# A nanobody against RuvC from Prevotella

The surface this nanobody covers is a patch of helices and neighboring loops, where hydrophobic side chains lie beside acidic ones. It belongs to the crossover junction endodeoxyribonuclease RuvC from Prevotella, possibly represented here by a single domain. All the structures and binding effects described below are computed, and none is measured.

Target: MAIKQTVSKQSGETPEKVILSIDGATKTGYAIWRNGAIVKSGTKQLSRKNGKRLNEYRKWLLDTVVEWQVTNIIAEDIYREHNHLMDKTYKALSQIQGVTEMASEETHTESKFINPLTVKRYMINGTTCNRAKDKQRMINRVTALGYNLETPTADDEADAIGIMLYYLDSHDLPITHPKK

Starting nanobody: QVQLVESGGGLVQAGGSLRLSCAASGRLFGIKHLGWFRQAPGKEREIVGAISKVVGVAYYADSVRGRVTISRDYAQNTVYLQMNSLKPEDTAVYYCAAIRTFITSDNLNNPEDAYWGQGTQVTVSS

Structure prediction before any mutation:
């Protein structure tokens, strides 16, 4: 049980930023940044049933925002570079994005959606359509920086860390990678 | 506010190797890439390669791909350029740069917002 401490802040001081990055899918990857470091990352397995998946995602997201005092939600955007996404996959991802937008409004957090191709280019110089190869390259990059993924194949967690690192760099926010 | 000091230049025979160093100091906050550029007499400055500051991803110009390696020493804030199989056409003044914008195909050789070192001469004799 966490004991809430009263924090005395000097007048005019900006509130602490706590950023949650999300790769929203049936297996949702996430990372949490606070005080210059990624302090938590992992995956959340959701139901394969559409309505239950959305309910589980919403509950998890709201609980996470409250638990960590999240101020900013950064999520992977749905980007249709070409017609490689199946119609039902695009629909499912769009619904998850909509829940993220609603949660952002409900919790008064800022939300931003980032082009996945931009993150891939930033993290691995990825320009190929080879999804499996890019998935492994992302995992390799993230672990080489010192991050311990929940499983060796946690590609959604790795992608969420990638989203976070891109966002931090592009907004001139500090990051210290963990030691190996 | 950012100081860049290159070292390691000099005279080397064709086919040889040389390692350049760039010590970066000051406020590196906001730097997206650390890079190496070169300018031969009578030619425009061109990129050799760059490495992203946060994630350490390297980019190399096609003219040097396979012959150079960029690496970083995070403890000393130093970026290195290892050059192998040097040719007389590699003769140039080599500049270290700290680049505040992401590198794109449109700004490869002339990044809009960068700090530059003073340069170090590399001369490759035949």
């Amino acid at each position: 049980m966490a004991i809430k401490q009263t924090v005395s802040k000097q007048s005019g001081e900006t509130p602490e930023k706590v950023i949650l990055s999300i790769d929203g899918a049936t297996k949702t990857g996430y990372a949490i940044w606070r005080n210059g470091a990624i302090v938590k990352s992992g995956t959340k397995q959701l139901s394969r049933k559409n309505g239950k998946r959305l309910n589980e995602y919403r509950k998890w997201l709201l609980d996470t925002v409250v638990e960590w005092q999240v101020t900013n939600i950064i999520a992977e955007d749905i980007y249709r570079e070409h017609n490689h996404l199946m119609d039902k996959t695009y629909k499912a991802l769009s619904q998850i994005q909509g829940v993220t937008e609603m949660a952002s409004e409900e919790t008064h957090t800022e939300s931003k959606f980032i082009n996945p191709l931009t993150v891939k280019r930033y993290m691995i110089n990825g320009t190929t359509c080879n999804r499996a190869k890019d998935k492994q390259r992302m995992i390799n990059r993230v672990t080489a920086l010192g991050y311990n993924l929940e499983t060796p194949t946690a590609d959604d967690e790795a992608d969420a860390i990638g989203i976070m690192l891109y966002y931090l760099d592009s907004h001139d926010l500090p990051i210290t990678h963990p030691k190996k | 506010q950012v100081q860049l000091v290159e070292s390691g230049g000099g005279l080397v025979q064709a086919g040889g190797s040389l390692r350049l160093s760039c010590a970066a100091s000051g406020r590196l906050f906001g730097i997206k890439h650390l890079g190496w550029f070169r300018q031969a007499p009578g030619k425009e400055r061109e990129i050799v390669g760059a490495i992203s500051k946060v994630v350490g991803v390297a980019y190399y110009a096609d003219s040097v791909r396979g012959r150079v390696t960029i690496s970083r020493d995070y403890a000393q804030n130093t970026v290195y350029l290892q050059m192998n199989s040097l040719k007389p056409e590699d003769t140039a003044v080599y500049y270290c740069a700290a680049i505040r914008t992401f590198i794109t195909s449109d700004n490869l050789n002339n990044p809009e917002d960068a700090y530059w070192g003073q340069g170090t001469q590399v001369t490759v004799s035949s």

Numbering runs sequentially along each chain and follows no antibody scheme. Every swap is in the binder, whose recognition loops are CDR1, CDR2 and CDR3. Each variant is built on the best design so far and compared with it.

## The CDR2 tip and its neighbors

What happens with G30->F + K32->N + V55->L + G56->R? In CDR1, G30 grazes target D172, while K32 forms salt bridges with target D169 and D172 and hydrogen bonds to the D169 backbone. In CDR2, V55 nestles among target Y122, M123, L145 and L165, and G56 brushes target R141.

The modelled interaction gets much weaker, and no reliable binding arrangement emerges. The variant removes a charge that complements two aspartates, enlarges three residues and introduces an arginine near a target arginine. Any of these could be responsible.

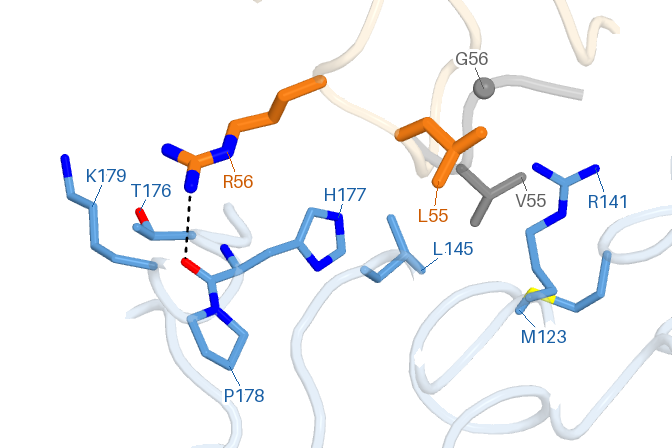
The swaps V55->L and G56->R, with old side chains in gray, new ones in orange and target residues, including M123, R141 and L145, in blue. Only one of the repeated predictions is pictured each time, with dashes for its possible hydrogen bonds; a bond that most other predictions lack is treated as absent in the text.

How does V55->I fare alone? The valine occupies the hydrophobic pocket formed by target Y122, M123, L145 and L165.

This variant is expected to be a far weaker binder, and its position on the target is uncertain. Isoleucine keeps valine's branching and adds just one carbon, which suggests that the pocket has little spare room.

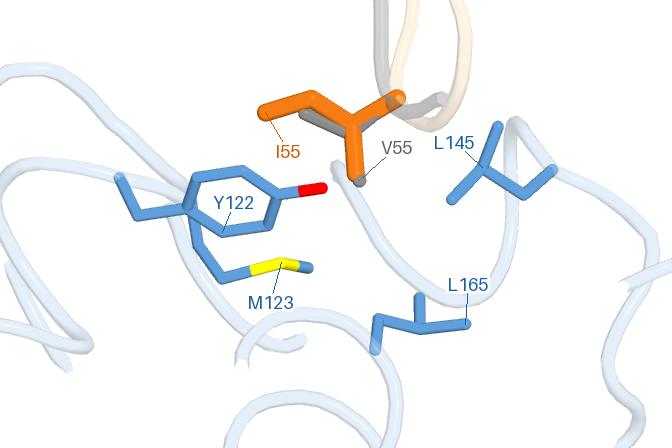
V55->I beside target Y122, M123, L145 and L165.

## CDR1, CDR3 and the hydrophobic contacts

What does F29->D + I99->S + R100->S + N110->H do? F29 in CDR1 rests against target D172 and L173. The other three residues, all in CDR3, make no lasting contact with the target.

The combination is predicted to be deleterious. The binder shifts, D29 and H110 find no partner, and of the two serines only S100 grazes target D172. Binder K32 loses its packing against target D169, and binder V57 and A58 lose contacts with target N125. Placing an aspartate near an acidic surface may contribute, although the swaps cannot be separated.

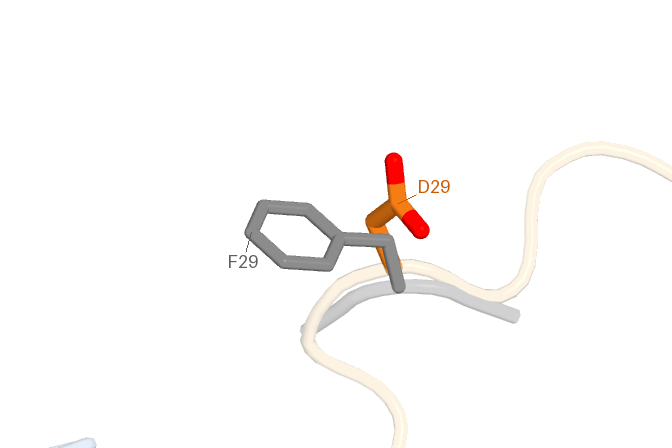
F29->D, with the earlier binder superimposed on the variant's pose and no target residue near enough to draw.

Where does F29->Y + G56->M + F102->Y lead? F29 touches target D172 and L173, and G56 lies lightly against target R141. In CDR3, F102 sits among target Y122, Y166, D169 and S170.

Predicted binding falls sharply, leaving no dependable model of the complex. Each tyrosine adds a hydroxyl that needs space and, if buried, a hydrogen bond partner, while methionine adds a long side chain where there was none. Which change matters most is unresolved.

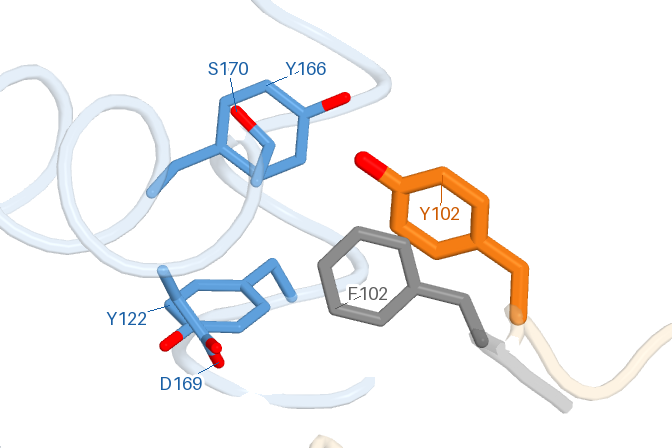
F102->Y, overlaid on the earlier design's pose, with target Y122, Y166, D169 and S170.

And V55->L by itself? This again replaces the valine that contacts target Y122, M123, L145 and L165.

The modelled interaction gets much weaker, with no trustworthy placement of the binder. This swap alone could therefore account for the first variant's result. Leucine and isoleucine branch differently yet fare alike, so their extra volume is the likely problem. The starting nanobody remains the best design so far.

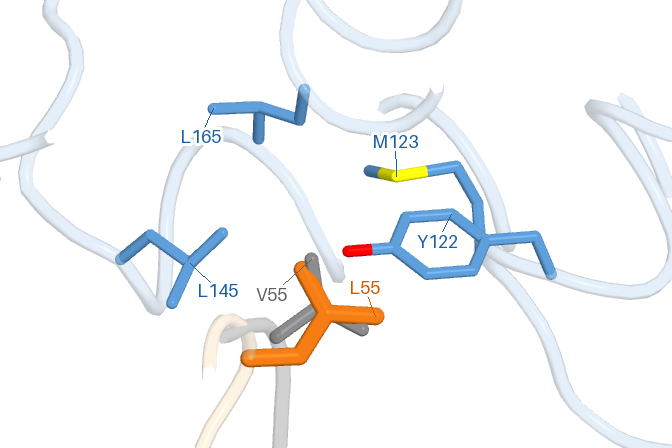
V55->L among target Y122, M123, L145 and L165.

What comes of F29->L? The phenylalanine ring lies against D172 and L173 in a target loop.

The swap is predicted to be beneficial, and L29 is carried forward. Leucine keeps the contact with target D172 and meets P174 in place of L173. A smaller aliphatic side chain may fit the contour beside the proline better than a flat ring. The gain comes even though binder A58 loses its backbone hydrogen bond to target N125.

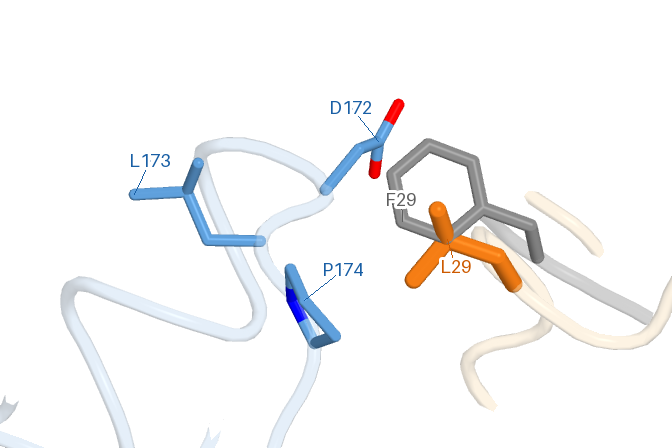
F29->L next to target D172, L173 and P174.

## Along the flanks of CDR2

How does G56->A + V57->H + Y59->F + T104->V compare? In the best design so far, the G56 backbone hydrogen bonds to target R141, V57 contacts target M123 and N125, and Y59 skims target R121 and N125. T104 in CDR3 has no regular partner.

A much weaker binder is expected. A56 only brushes target R141, without the hydrogen bond, and H57 keeps target N125 but loses M123. Neither F59 nor V104 engages the target. Several small losses along one stretch of CDR2 may add up.

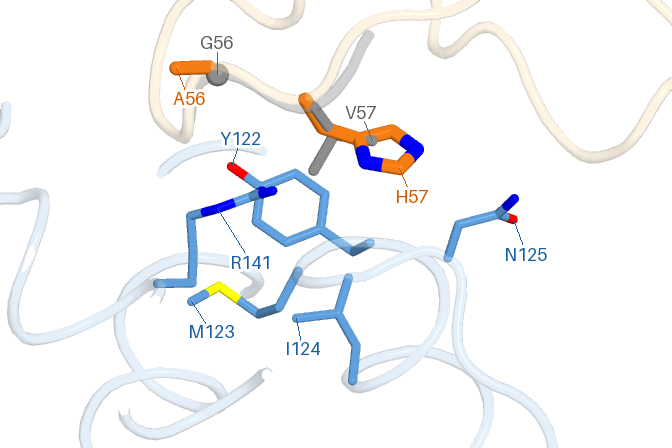
G56->A and V57->H near target M123, N125 and R141.

What is the effect of L29->S + V57->I + F102->M? L29 touches target D172 and P174, V57 touches target M123 and N125, and F102 lies among target Y122, Y166, D169 and S170.

The modelled interaction gets weaker. S29 falls out of contact, while M102 keeps all of phenylalanine's partners. I57 moves to target Y122 and R141, and the backbones of binder V55 and G56 lose their hydrogen bonds to R141. The larger residue at 57 may displace the loop, but this variant does not isolate it.

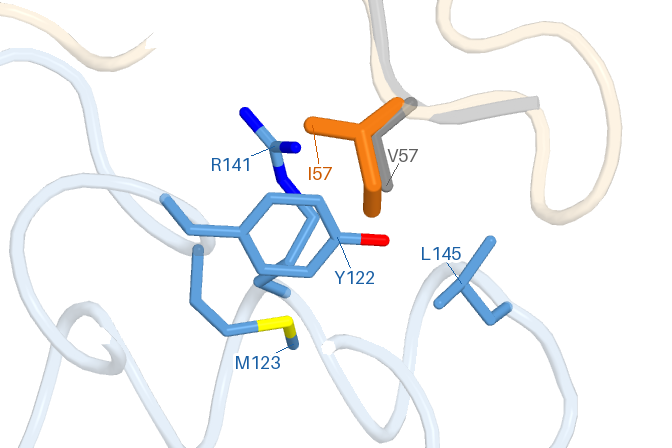
V57->I, with the earlier binder superimposed on the variant's pose, near target Y122, M123, R141 and L145.

What follows from S52->Q + K53->R + S105->E? S52 and K53 are in CDR2 and S105 is in CDR3, and none consistently touches the target.

This variant is expected to be a stronger binder, and all three swaps join the best design so far. Q52 lies against target Y122 and hydrogen bonds to its backbone. R53 just reaches target D169, E105 makes no contact, and binder G56 loses its hydrogen bond to target R141. Glutamine's longer reach is a plausible source of the gain, though the other swaps may share in it.

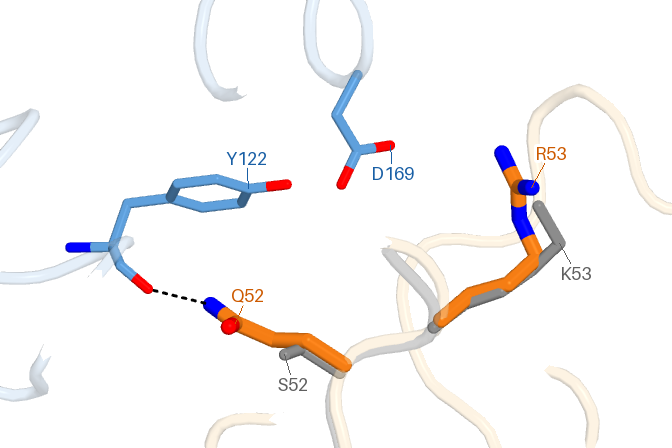
S52->Q and K53->R facing target Y122 and D169.

What about L29->F + Q52->N + R53->F? At this point L29 contacts target D172, Q52 holds target Y122 through packing and a hydrogen bond, and R53 grazes target D169.

The set is predicted to be strongly deleterious. Neither phenylalanine settles on the target, and N52 merely skims target Y122 and D169. Binder V54 loses target I175 and binder V55 loses target L145, although binder A58 regains its hydrogen bond to target N125. Asparagine, one carbon shorter than glutamine, may not reach the Y122 backbone, and removing a positive charge near D169 could add to the cost.

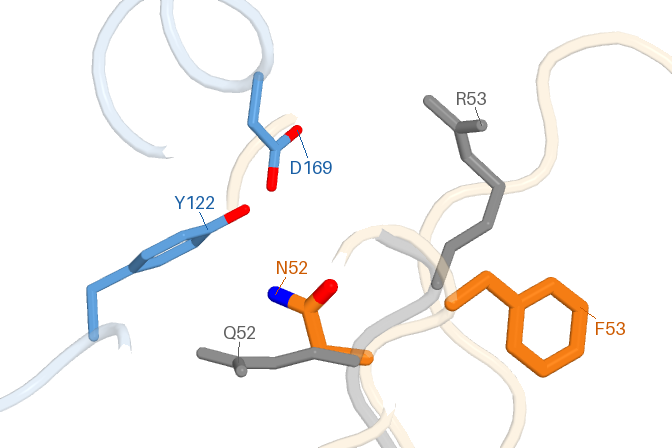
Q52->N and R53->F beside target Y122 and D169.

## Around the rim of the interface

How does G30->S + T101->V + P111->V + D113->F turn out? G30 brushes target D172, and the three CDR3 residues have no persistent target contacts.

The modelled interaction gets stronger, so all four swaps are kept. S30 still only grazes target D172, and the new CDR3 side chains stay off the target. Elsewhere, binder R53 gains a salt bridge with target D169, while binder V57 loses target M123. The swapped residues' own contacts do not explain the gain, which may come indirectly from loop shape or overall charge.

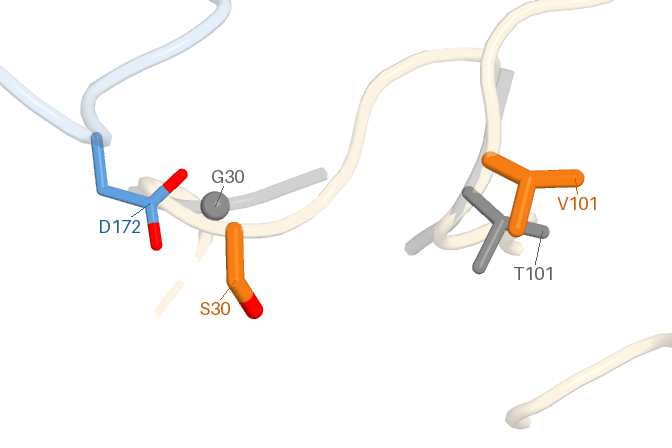
G30->S and T101->V, with target D172.

What does L28->T + L29->S + Q52->R + A114->L bring? L29 meets target D172 and P174, and Q52 rests on target Y122 and bonds to its backbone. L28 in CDR1 and A114 in CDR3 are out of contact.

The combination is predicted to be neutral and is not carried forward. R52 reproduces both of glutamine's interactions, S29 only grazes target D172, and T28 and L114 touch nothing steadily. Binder R53 loses its salt bridge and binder V54 loses target I175, but Y74 in the binder's framework gains packing and a hydrogen bond with I175. These gains and losses may cancel.

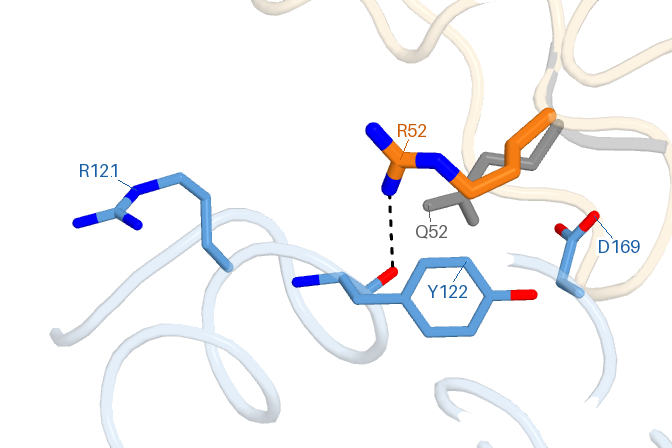
Q52->R near target R121, Y122 and D169.

What happens with L29->Q + K32->G + Y59->D? L29 lies against target D172 and P174, and Y59 against target N125. K32 bridges target D169 and D172 and hydrogen bonds to the D169 backbone.

A far weaker binder is expected. G32 and D59 make no lasting contact, and Q29 only skims target D172, L173 and P174. Binder R53 also loses its salt bridge, while binder Y74 gains a hydrogen bond to target I175. The loss of charge pairing with the aspartates is a likely cause, though K32->G is not tested alone.

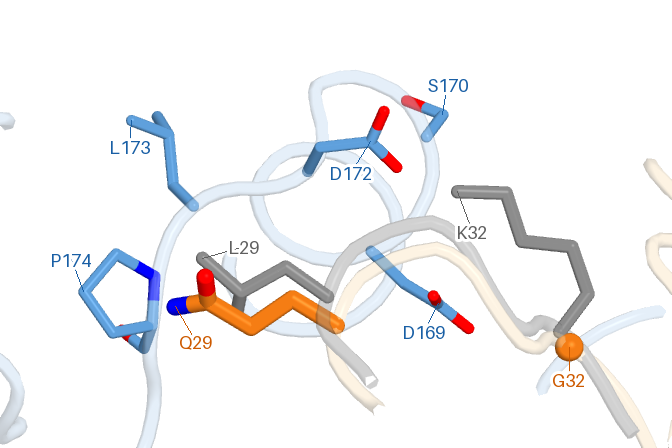
L29->Q and K32->G beside target D169, S170, D172, L173 and P174.

What does G56->V do on its own? In the best design so far, this glycine again forms a backbone hydrogen bond with target R141.

The modelled interaction gets weaker. V56 leans on target R141 without the hydrogen bond, and binder V55 loses contact with target L165. A side chain here probably disturbs how the neighboring valine sits in its pocket. That would fit the weaker predictions for the variants containing arginine, methionine or alanine at 56.

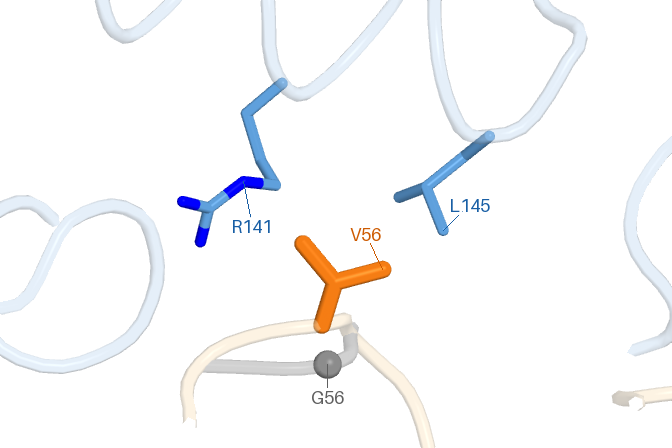
G56->V with target R141 and L145.

How does the single swap L29->F fare in this background? The leucine contacts target D172 and P174.

Restoring the starting residue is predicted to be deleterious, so leucine stays. F29 keeps target D172 but loses P174. This mirrors the earlier single swap and supports the idea that leucine fits better beside the proline.

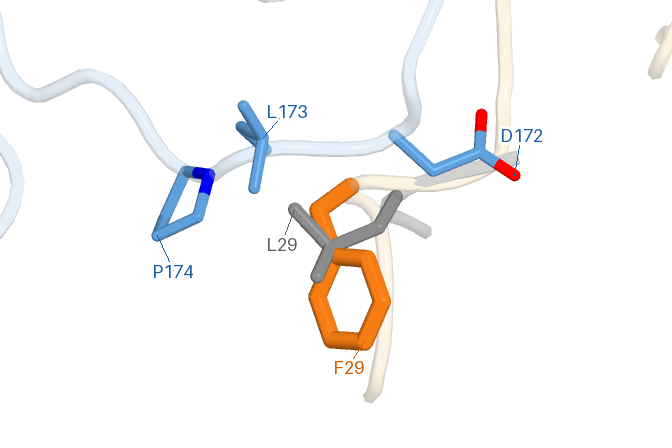
L29->F next to target D172, L173 and P174.

## The interface as a whole

The best design overall carries F29->L + G30->S + S52->Q + K53->R + T101->V + S105->E + P111->V + D113->F. It is expected to be a much stronger binder than the starting nanobody, and its interface is modelled with confidence.

Final nanobody: QVQLVESGGGLVQAGGSLRLSCAASGRLLSIKHLGWFRQAPGKEREIVGAIQRVVGVAYYADSVRGRVTISRDYAQNTVYLQMNSLKPEDTAVYYCAAIRVFITEDNLNNVEFAYWGQGTQVTVSS

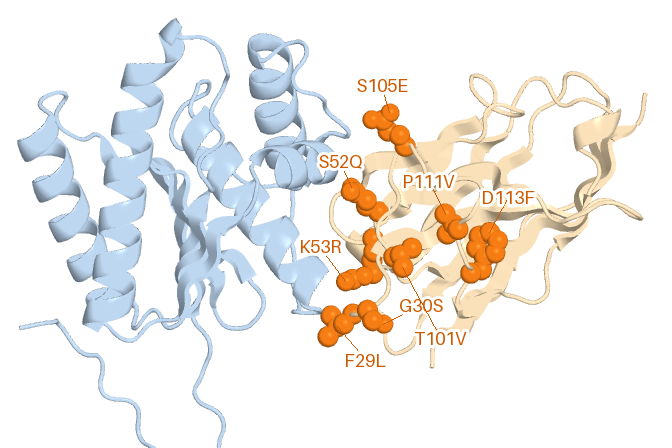
The whole final complex, with the target in pale blue, the binder in pale orange and side chains that differ from the start as orange spheres.

The predictions favor a compact CDR2 tip, with valine at binder position 55 in the pocket of target Y122, M123, L145 and L165, and glycine at 56 beside target R141. They also favor positive charge facing target D169 and D172, supplied by binder K32 and R53, and a long hydrogen bond donor at 52, such as glutamine, to reach the target Y122 backbone. That evidence comes from combined swaps.

At binder position 29, leucine is preferred to phenylalanine against target D172 and P174, although one variant with serine there is predicted to be neutral. Binder F102 covers target Y122, Y166, D169 and S170. Binder V54, V57, Y59 and Y74 complete the interface, with the last packing against target L145 and H177.

The clearest thing to avoid, on these predictions, is added bulk at binder position 55 or 56, where one extra carbon on the valine is enough for a large modelled loss. Removing the lysine at 32 or shortening the glutamine at 52 also looks risky.